Side-chain swaps in a nanobody against a GspE N-terminal domain

The target is the type II secretion system protein GspE N-terminal domain-containing protein from unclassified Candidatus Melainabacteria.

Target sequence, possibly a single domain: MTTKKYLLGEILISLGVLTEVQLNLALKKQEEMDAQGKEHKPIGQILLEHGFISPNDLIEAIKIQTKQKEPI

Starting nanobody, numbered sequentially along the chain: QVQLQESGGGLVQPGGSLRLSCAASGSVSSIGKMGWYRQAPGKQREQVATIIRIGFTDYADSVKGRFTISRDNAKNTVYLQMNSLKPEDTAVYYCNARYKDSLGRVVDSWGQGTQVTVSS

All structures and changes in binding described here are computed, not measured.

The first mutant, F56Y/R98V/Y99H, is predicted to bind about as well as the starting design, which remains the baseline. In CDR2, the binder's F56 rests against target residues Y6, I64 and Q68; tyrosine keeps I64 but trades the others for K67. In CDR3, valine at 98 gives up arginine's faint contact with the target's E60, while either ring at 99 only grazes its G16. The binder's K33 also settles against target L15. These shifts may be minor, or may cancel.

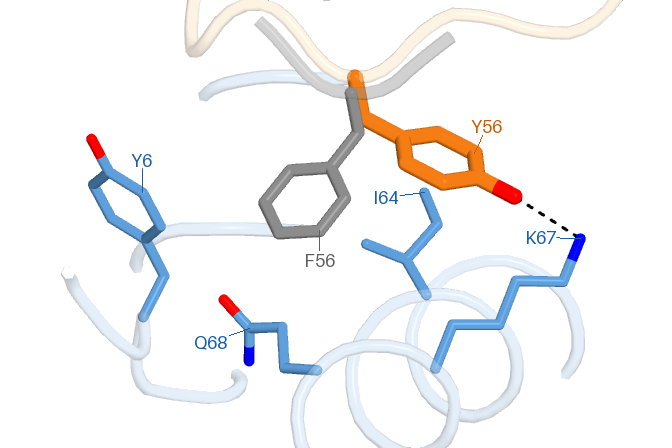
F56Y beside target Y6, I64, K67 and Q68, with the old side chain gray, the new one orange and target residues blue. Here and below, any dashes link polar atoms that lie close in one sampled model; the description keeps to bonds found in a majority of the models.

One would expect I52P/I54R/K100I to bind far more weakly than the baseline. The binder's I52 lies against target S14, L15 and I64, and its I54 against Y6 and S14. Its K100 hydrogen-bonds to the target's Q22 side chain and the backbone of G16, V17 and F52. The mutant has no reliable bound structure. Proline could distort CDR2, arginine brings charge to an uncharged patch, and isoleucine lacks lysine's hydrogen-bonding tip; any of these might be responsible.

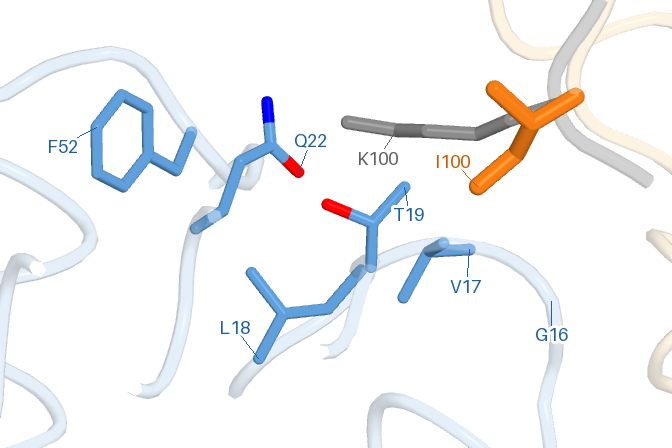
K100I, laid onto the baseline pose, with target G16, V17, L18, T19, Q22 and F52.

Introducing R98V/Y99H/V106T into CDR3 strengthens predicted binding, and this mutant becomes the baseline. V98 now sits against the target's G16, which arginine only brushed, and T106 preserves valine's contact with target V17, as their similar shapes would suggest. The binder's K33 again gains L15, although its R53 loses a hydrogen bond to the target's I13 backbone. This mutant differs from the first only in keeping F56 and adding T106, so either or both may explain its advantage.

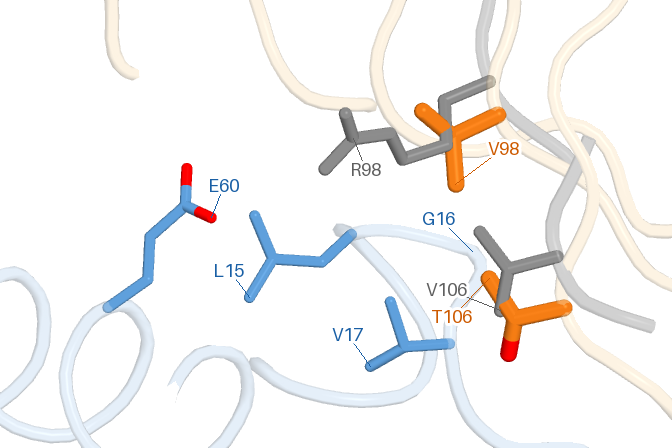
R98V and V106T near target L15, G16, V17 and E60.

What G32L/K100A does to modelled binding is reduce it sharply. The binder's G32, in CDR1, skims the target from I13 to G16, where a leucine may not fit. Alanine at 100 can neither supply lysine's side-chain hydrogen bonds nor match its reach along target V17, L18 and T19. No dependable pose emerges to separate these explanations.

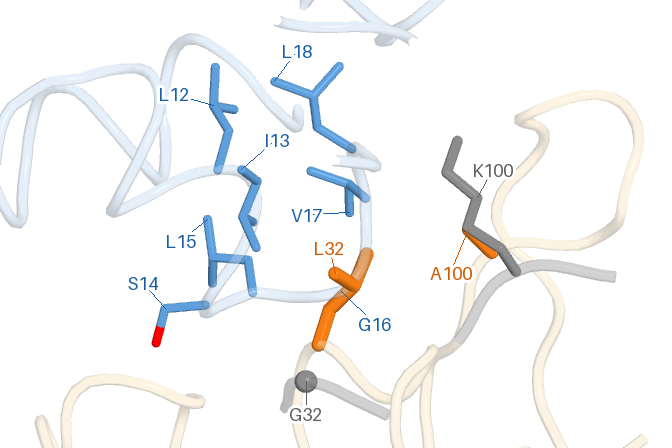
K100A and G32L, laid onto the baseline pose, beside target residues L12 to L18.

Set against the baseline, K33I/V98R is also predicted to bind much more weakly. The binder's K33 lies against target L15, hydrogen-bonds to it backbone to backbone, and forms a salt bridge with E60, which isoleucine cannot do. The mutant's placement is uncertain, but the starting design accommodates R98, making the loss of lysine the likelier cause.

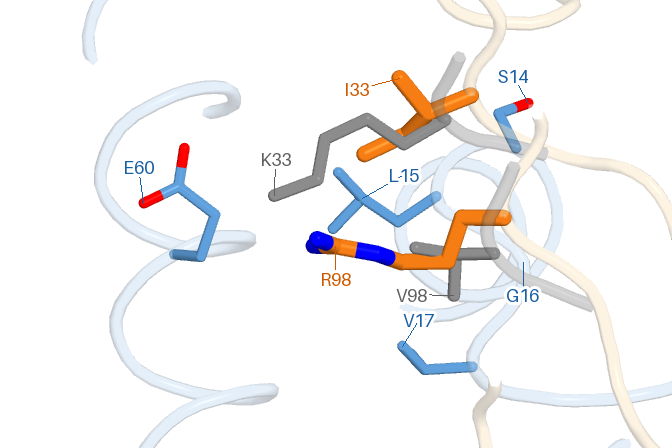
K33I and V98R with target S14, L15, G16, V17 and E60.

One would expect S30T/R53K/T57I to bind more tightly than the baseline, which it replaces. In CDR1, T30 adds a light touch on target T19 to serine's on G16. In CDR2, K53 retains arginine's packing and backbone pairing with target S14 and gains a further hydrogen bond to it through its own backbone. Position 57 has no lasting contact before or after. A closer fit around S14 is a plausible explanation, though no swap is tested alone.

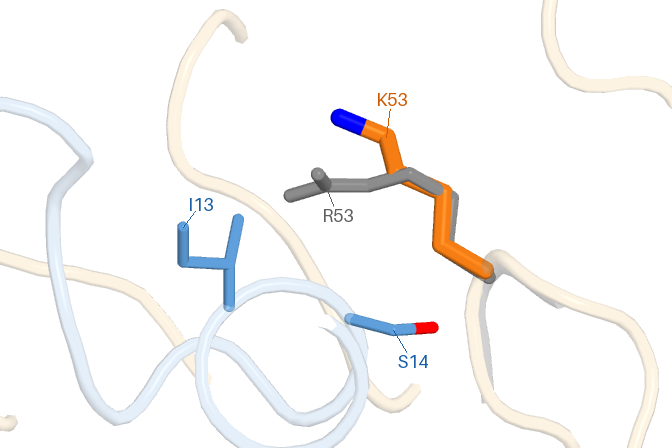
R53K beside target I13 and S14.

The swaps G32W/I52V/F56I greatly weaken predicted binding. Tryptophan puts the largest side chain where the binder's glycine passes close to the target, while the other swaps shrink the binder residues covering target L15 and I64. With no trustworthy complex to inspect, crowding and lost hydrophobic packing are both possible causes.

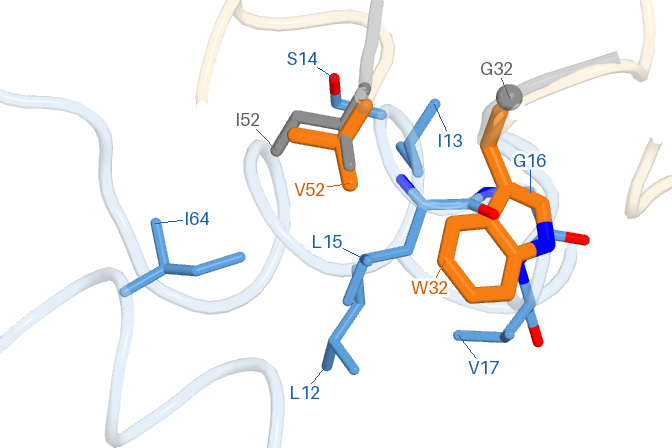
G32W and I52V, laid onto the baseline pose, with target L12 to V17 and I64.

The effect of G32A/I52L/F56L is likewise a large drop in predicted binding. Alanine adds only a methyl group near the target's I13 to G16, and the leucines keep hydrophobic character at the positions facing its I64. Yet the mutant finds no convincing binding mode, suggesting that shape matters here as well as hydrophobicity.

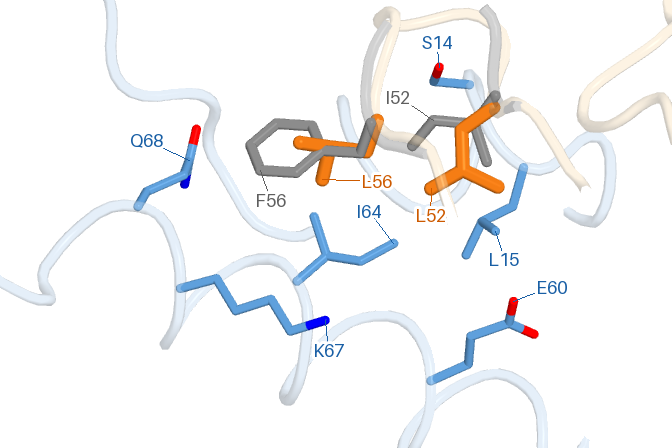
F56L and I52L, laid onto the baseline pose, with target S14, L15, E60, I64, K67 and Q68.

I52Y/K53Q/I54F, compared with the baseline, binds far more weakly in the prediction. All of the original CDR2 residues lie against target S14, and K53 and I54 hydrogen-bond to it through their backbones. Aromatic rings in place of the isoleucines could push the loop away and break these bonds, although the mutant's pose is too uncertain to confirm this or to clear glutamine.

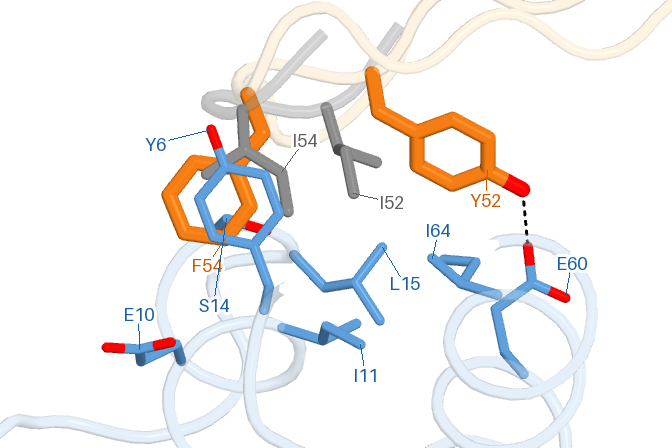
I54F and I52Y among target Y6, E10, I11, S14, L15, E60 and I64.

One would expect I54R/F56Y/K100E to bind much more weakly than the baseline. Glutamate reverses the charge of the binder's K100 and cannot donate hydrogen bonds to the backbone of target V17 and F52. Arginine again replaces the isoleucine beside target Y6. No reliable complex is obtained, and since the first mutant tolerates tyrosine at 56, suspicion falls mainly on the other swaps.

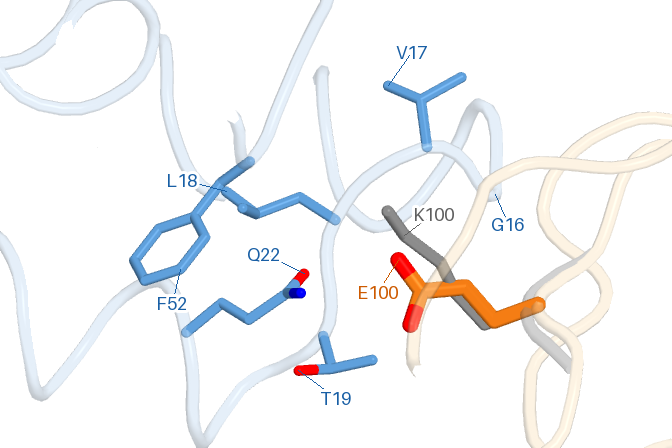
K100E, laid onto the baseline pose, with target G16, V17, L18, T19, Q22 and F52.

Making I31L/V98R/H99Y in the binder leaves predicted binding about as it is, and the baseline stands. Position 31 has no steady contact as either residue, R98 leans on target V17 where valine met G16, and Y99 grazes G16 as histidine did. Restoring the original residues at 98 and 99 thus appears to cost little, which strengthens the case against K33I in the earlier pair.

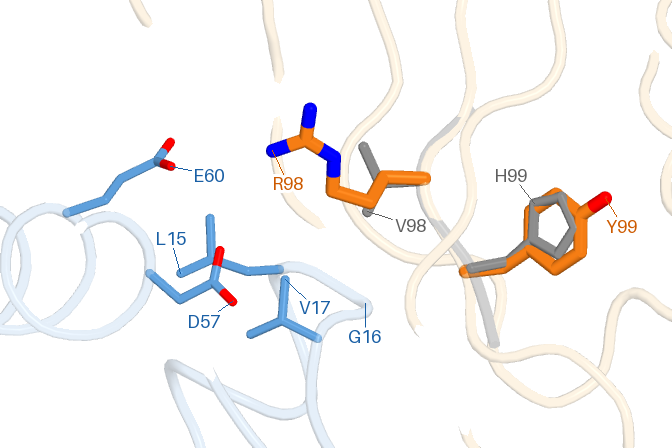
V98R and H99Y near target L15, G16, V17, D57 and E60.

What I54F/F56S/V98D does to predicted binding is cut it severely. Serine removes the ring that covers target I64 and Q68, phenylalanine adds bulk beside Y6 and S14, and aspartate places a negative charge near G16 and the acidic E60. Each is a plausible liability, but the mutant cannot be positioned with confidence.

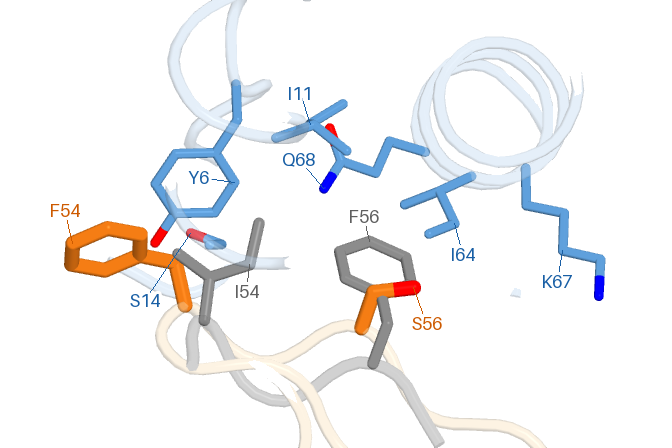
I54F and F56S with target Y6, I11, S14, I64, K67 and Q68.

Relative to the baseline, F56W/V98P is modelled as a far weaker binder. Tryptophan stays aromatic but may be too broad for phenylalanine's place on the target helix bearing I64 and Q68. Proline removes a backbone hydrogen-bond donor at the base of CDR3 and could distort the loop. Without a credible bound structure, the effect cannot be assigned to either.

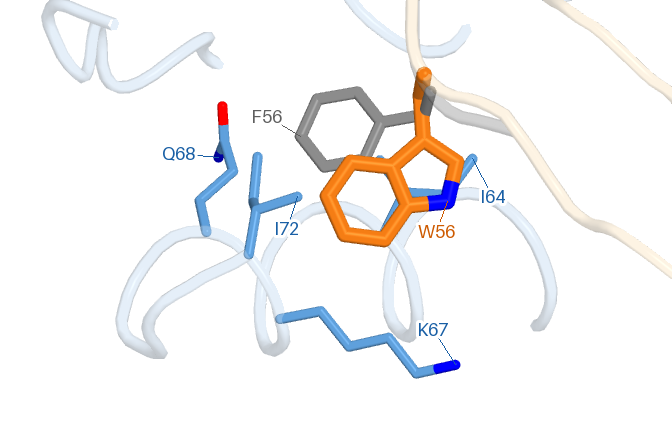
F56W beside target I64, K67, Q68 and I72.

One would expect F56L/V98I, too, to bind far more weakly than the baseline. Isoleucine is only slightly larger than the valine against target G16, whereas leucine loses the flat ring against I64 and Q68. The pose is unresolved, but because position 98 accepts both valine and the much longer arginine, the missing ring seems the likelier cause.

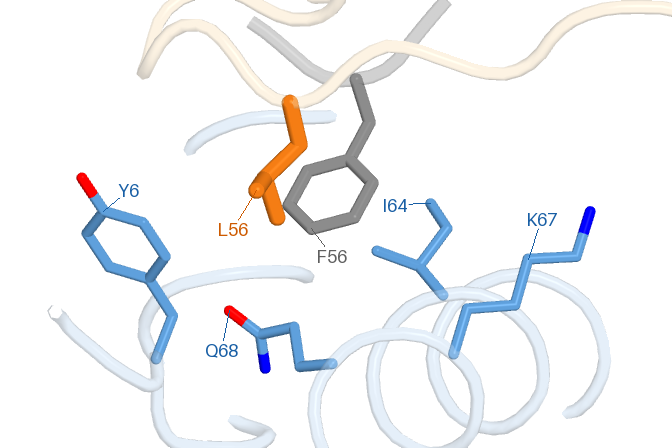
F56L with target Y6, I64, K67 and Q68.

The pair G32S/T106P markedly weakens predicted binding, leaving no well-defined complex. Even serine may crowd the binder's close approach to target I13 to G16, and proline may reshape the part of CDR3 where T106 meets target V17. Every replacement of G32 tried shares this outcome, though always in the company of other swaps.

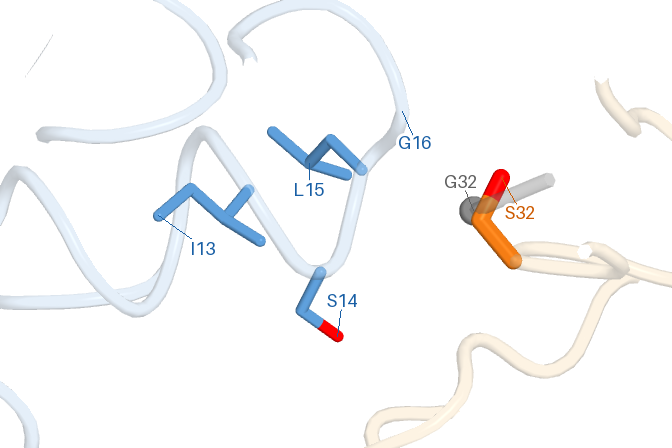
G32S beside target I13, S14, L15 and G16.

The effect of R105S/D108N is to improve predicted binding, and it is carried forward as the baseline. Neither CDR3 position touches the target steadily, before or after, so direct contacts do not explain the gain. Removing a positive and a negative charge might alter the loop's preferred shape.

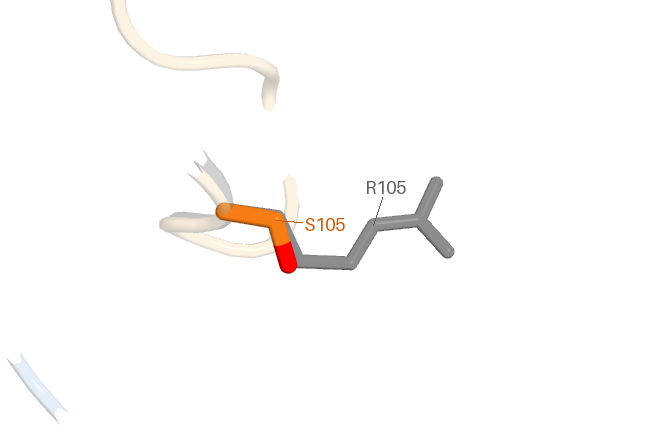
R105S, with no target residue close enough to be drawn.

Against this baseline, I52V/I54M/F56L is predicted to bind far more weakly. The swaps all remain hydrophobic, but shorten the side chain on target L15 and I64, put a flexible one beside Y6, and remove the ring against I64 and Q68. The lack of a reliable pose again suggests that this surface selects for particular shapes.

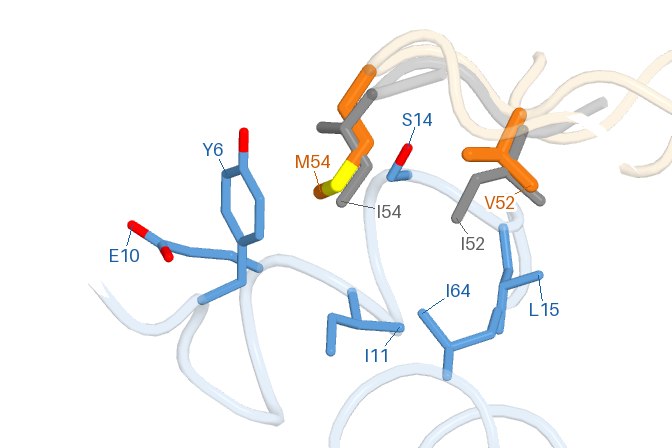
I54M and I52V with target Y6, E10, I11, S14, L15 and I64.

The best design overall carries S30T/R53K/T57I/R98V/Y99H/R105S/V106T/D108N. It is predicted to bind far better than the starting nanobody, although confidence in its modelled interface is only moderate.

Final sequence: QVQLQESGGGLVQPGGSLRLSCAASGSVSTIGKMGWYRQAPGKQREQVATIIKIGFIDYADSVKGRFTISRDNAKNTVYLQMNSLKPEDTAVYYCNAVHKDSLGSTVNSWGQGTQVTVSS

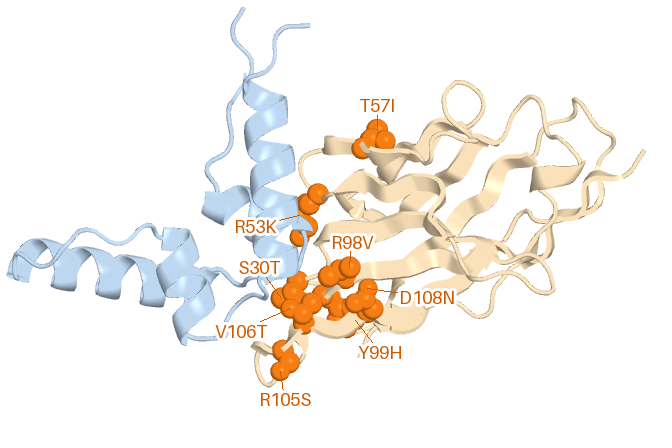
The final complex, with the target pale blue, the binder pale orange and side chains that differ from the start as orange spheres.

For this target, the predictions favor a binder that follows the backbone from S14 to T19 and covers the neighboring hydrophobic surface around L15 and I64. In CDR2, they favor isoleucine at 52 against target S14, L15 and I64, isoleucine at 54 against Y6 and S14, and a phenyl ring at 56 against I64 and Q68, with tyrosine tolerated in one mutant. The binder's K53 pairs through its backbone with S14. Lysine at 33 supplies the salt bridge to target E60, and lysine at 100 lies along V17 to T19 while hydrogen-bonding to the backbone of V17 and F52. The binder's V98 and T106 add small contacts with G16 and V17, and its G104 backbone bonds to Q22.

The predictions disfavor adding a side chain at binder position 32, reshaping the isoleucines at 52 and 54, putting a non-aromatic residue or tryptophan at 56, replacing the lysine at 33 or 100, and introducing proline at contact positions. Because swaps always come in groups, each of these preferences is an inference. The predicted gains come from leaving that core intact while keeping a positive residue at 53 and adjusting the periphery of the interface.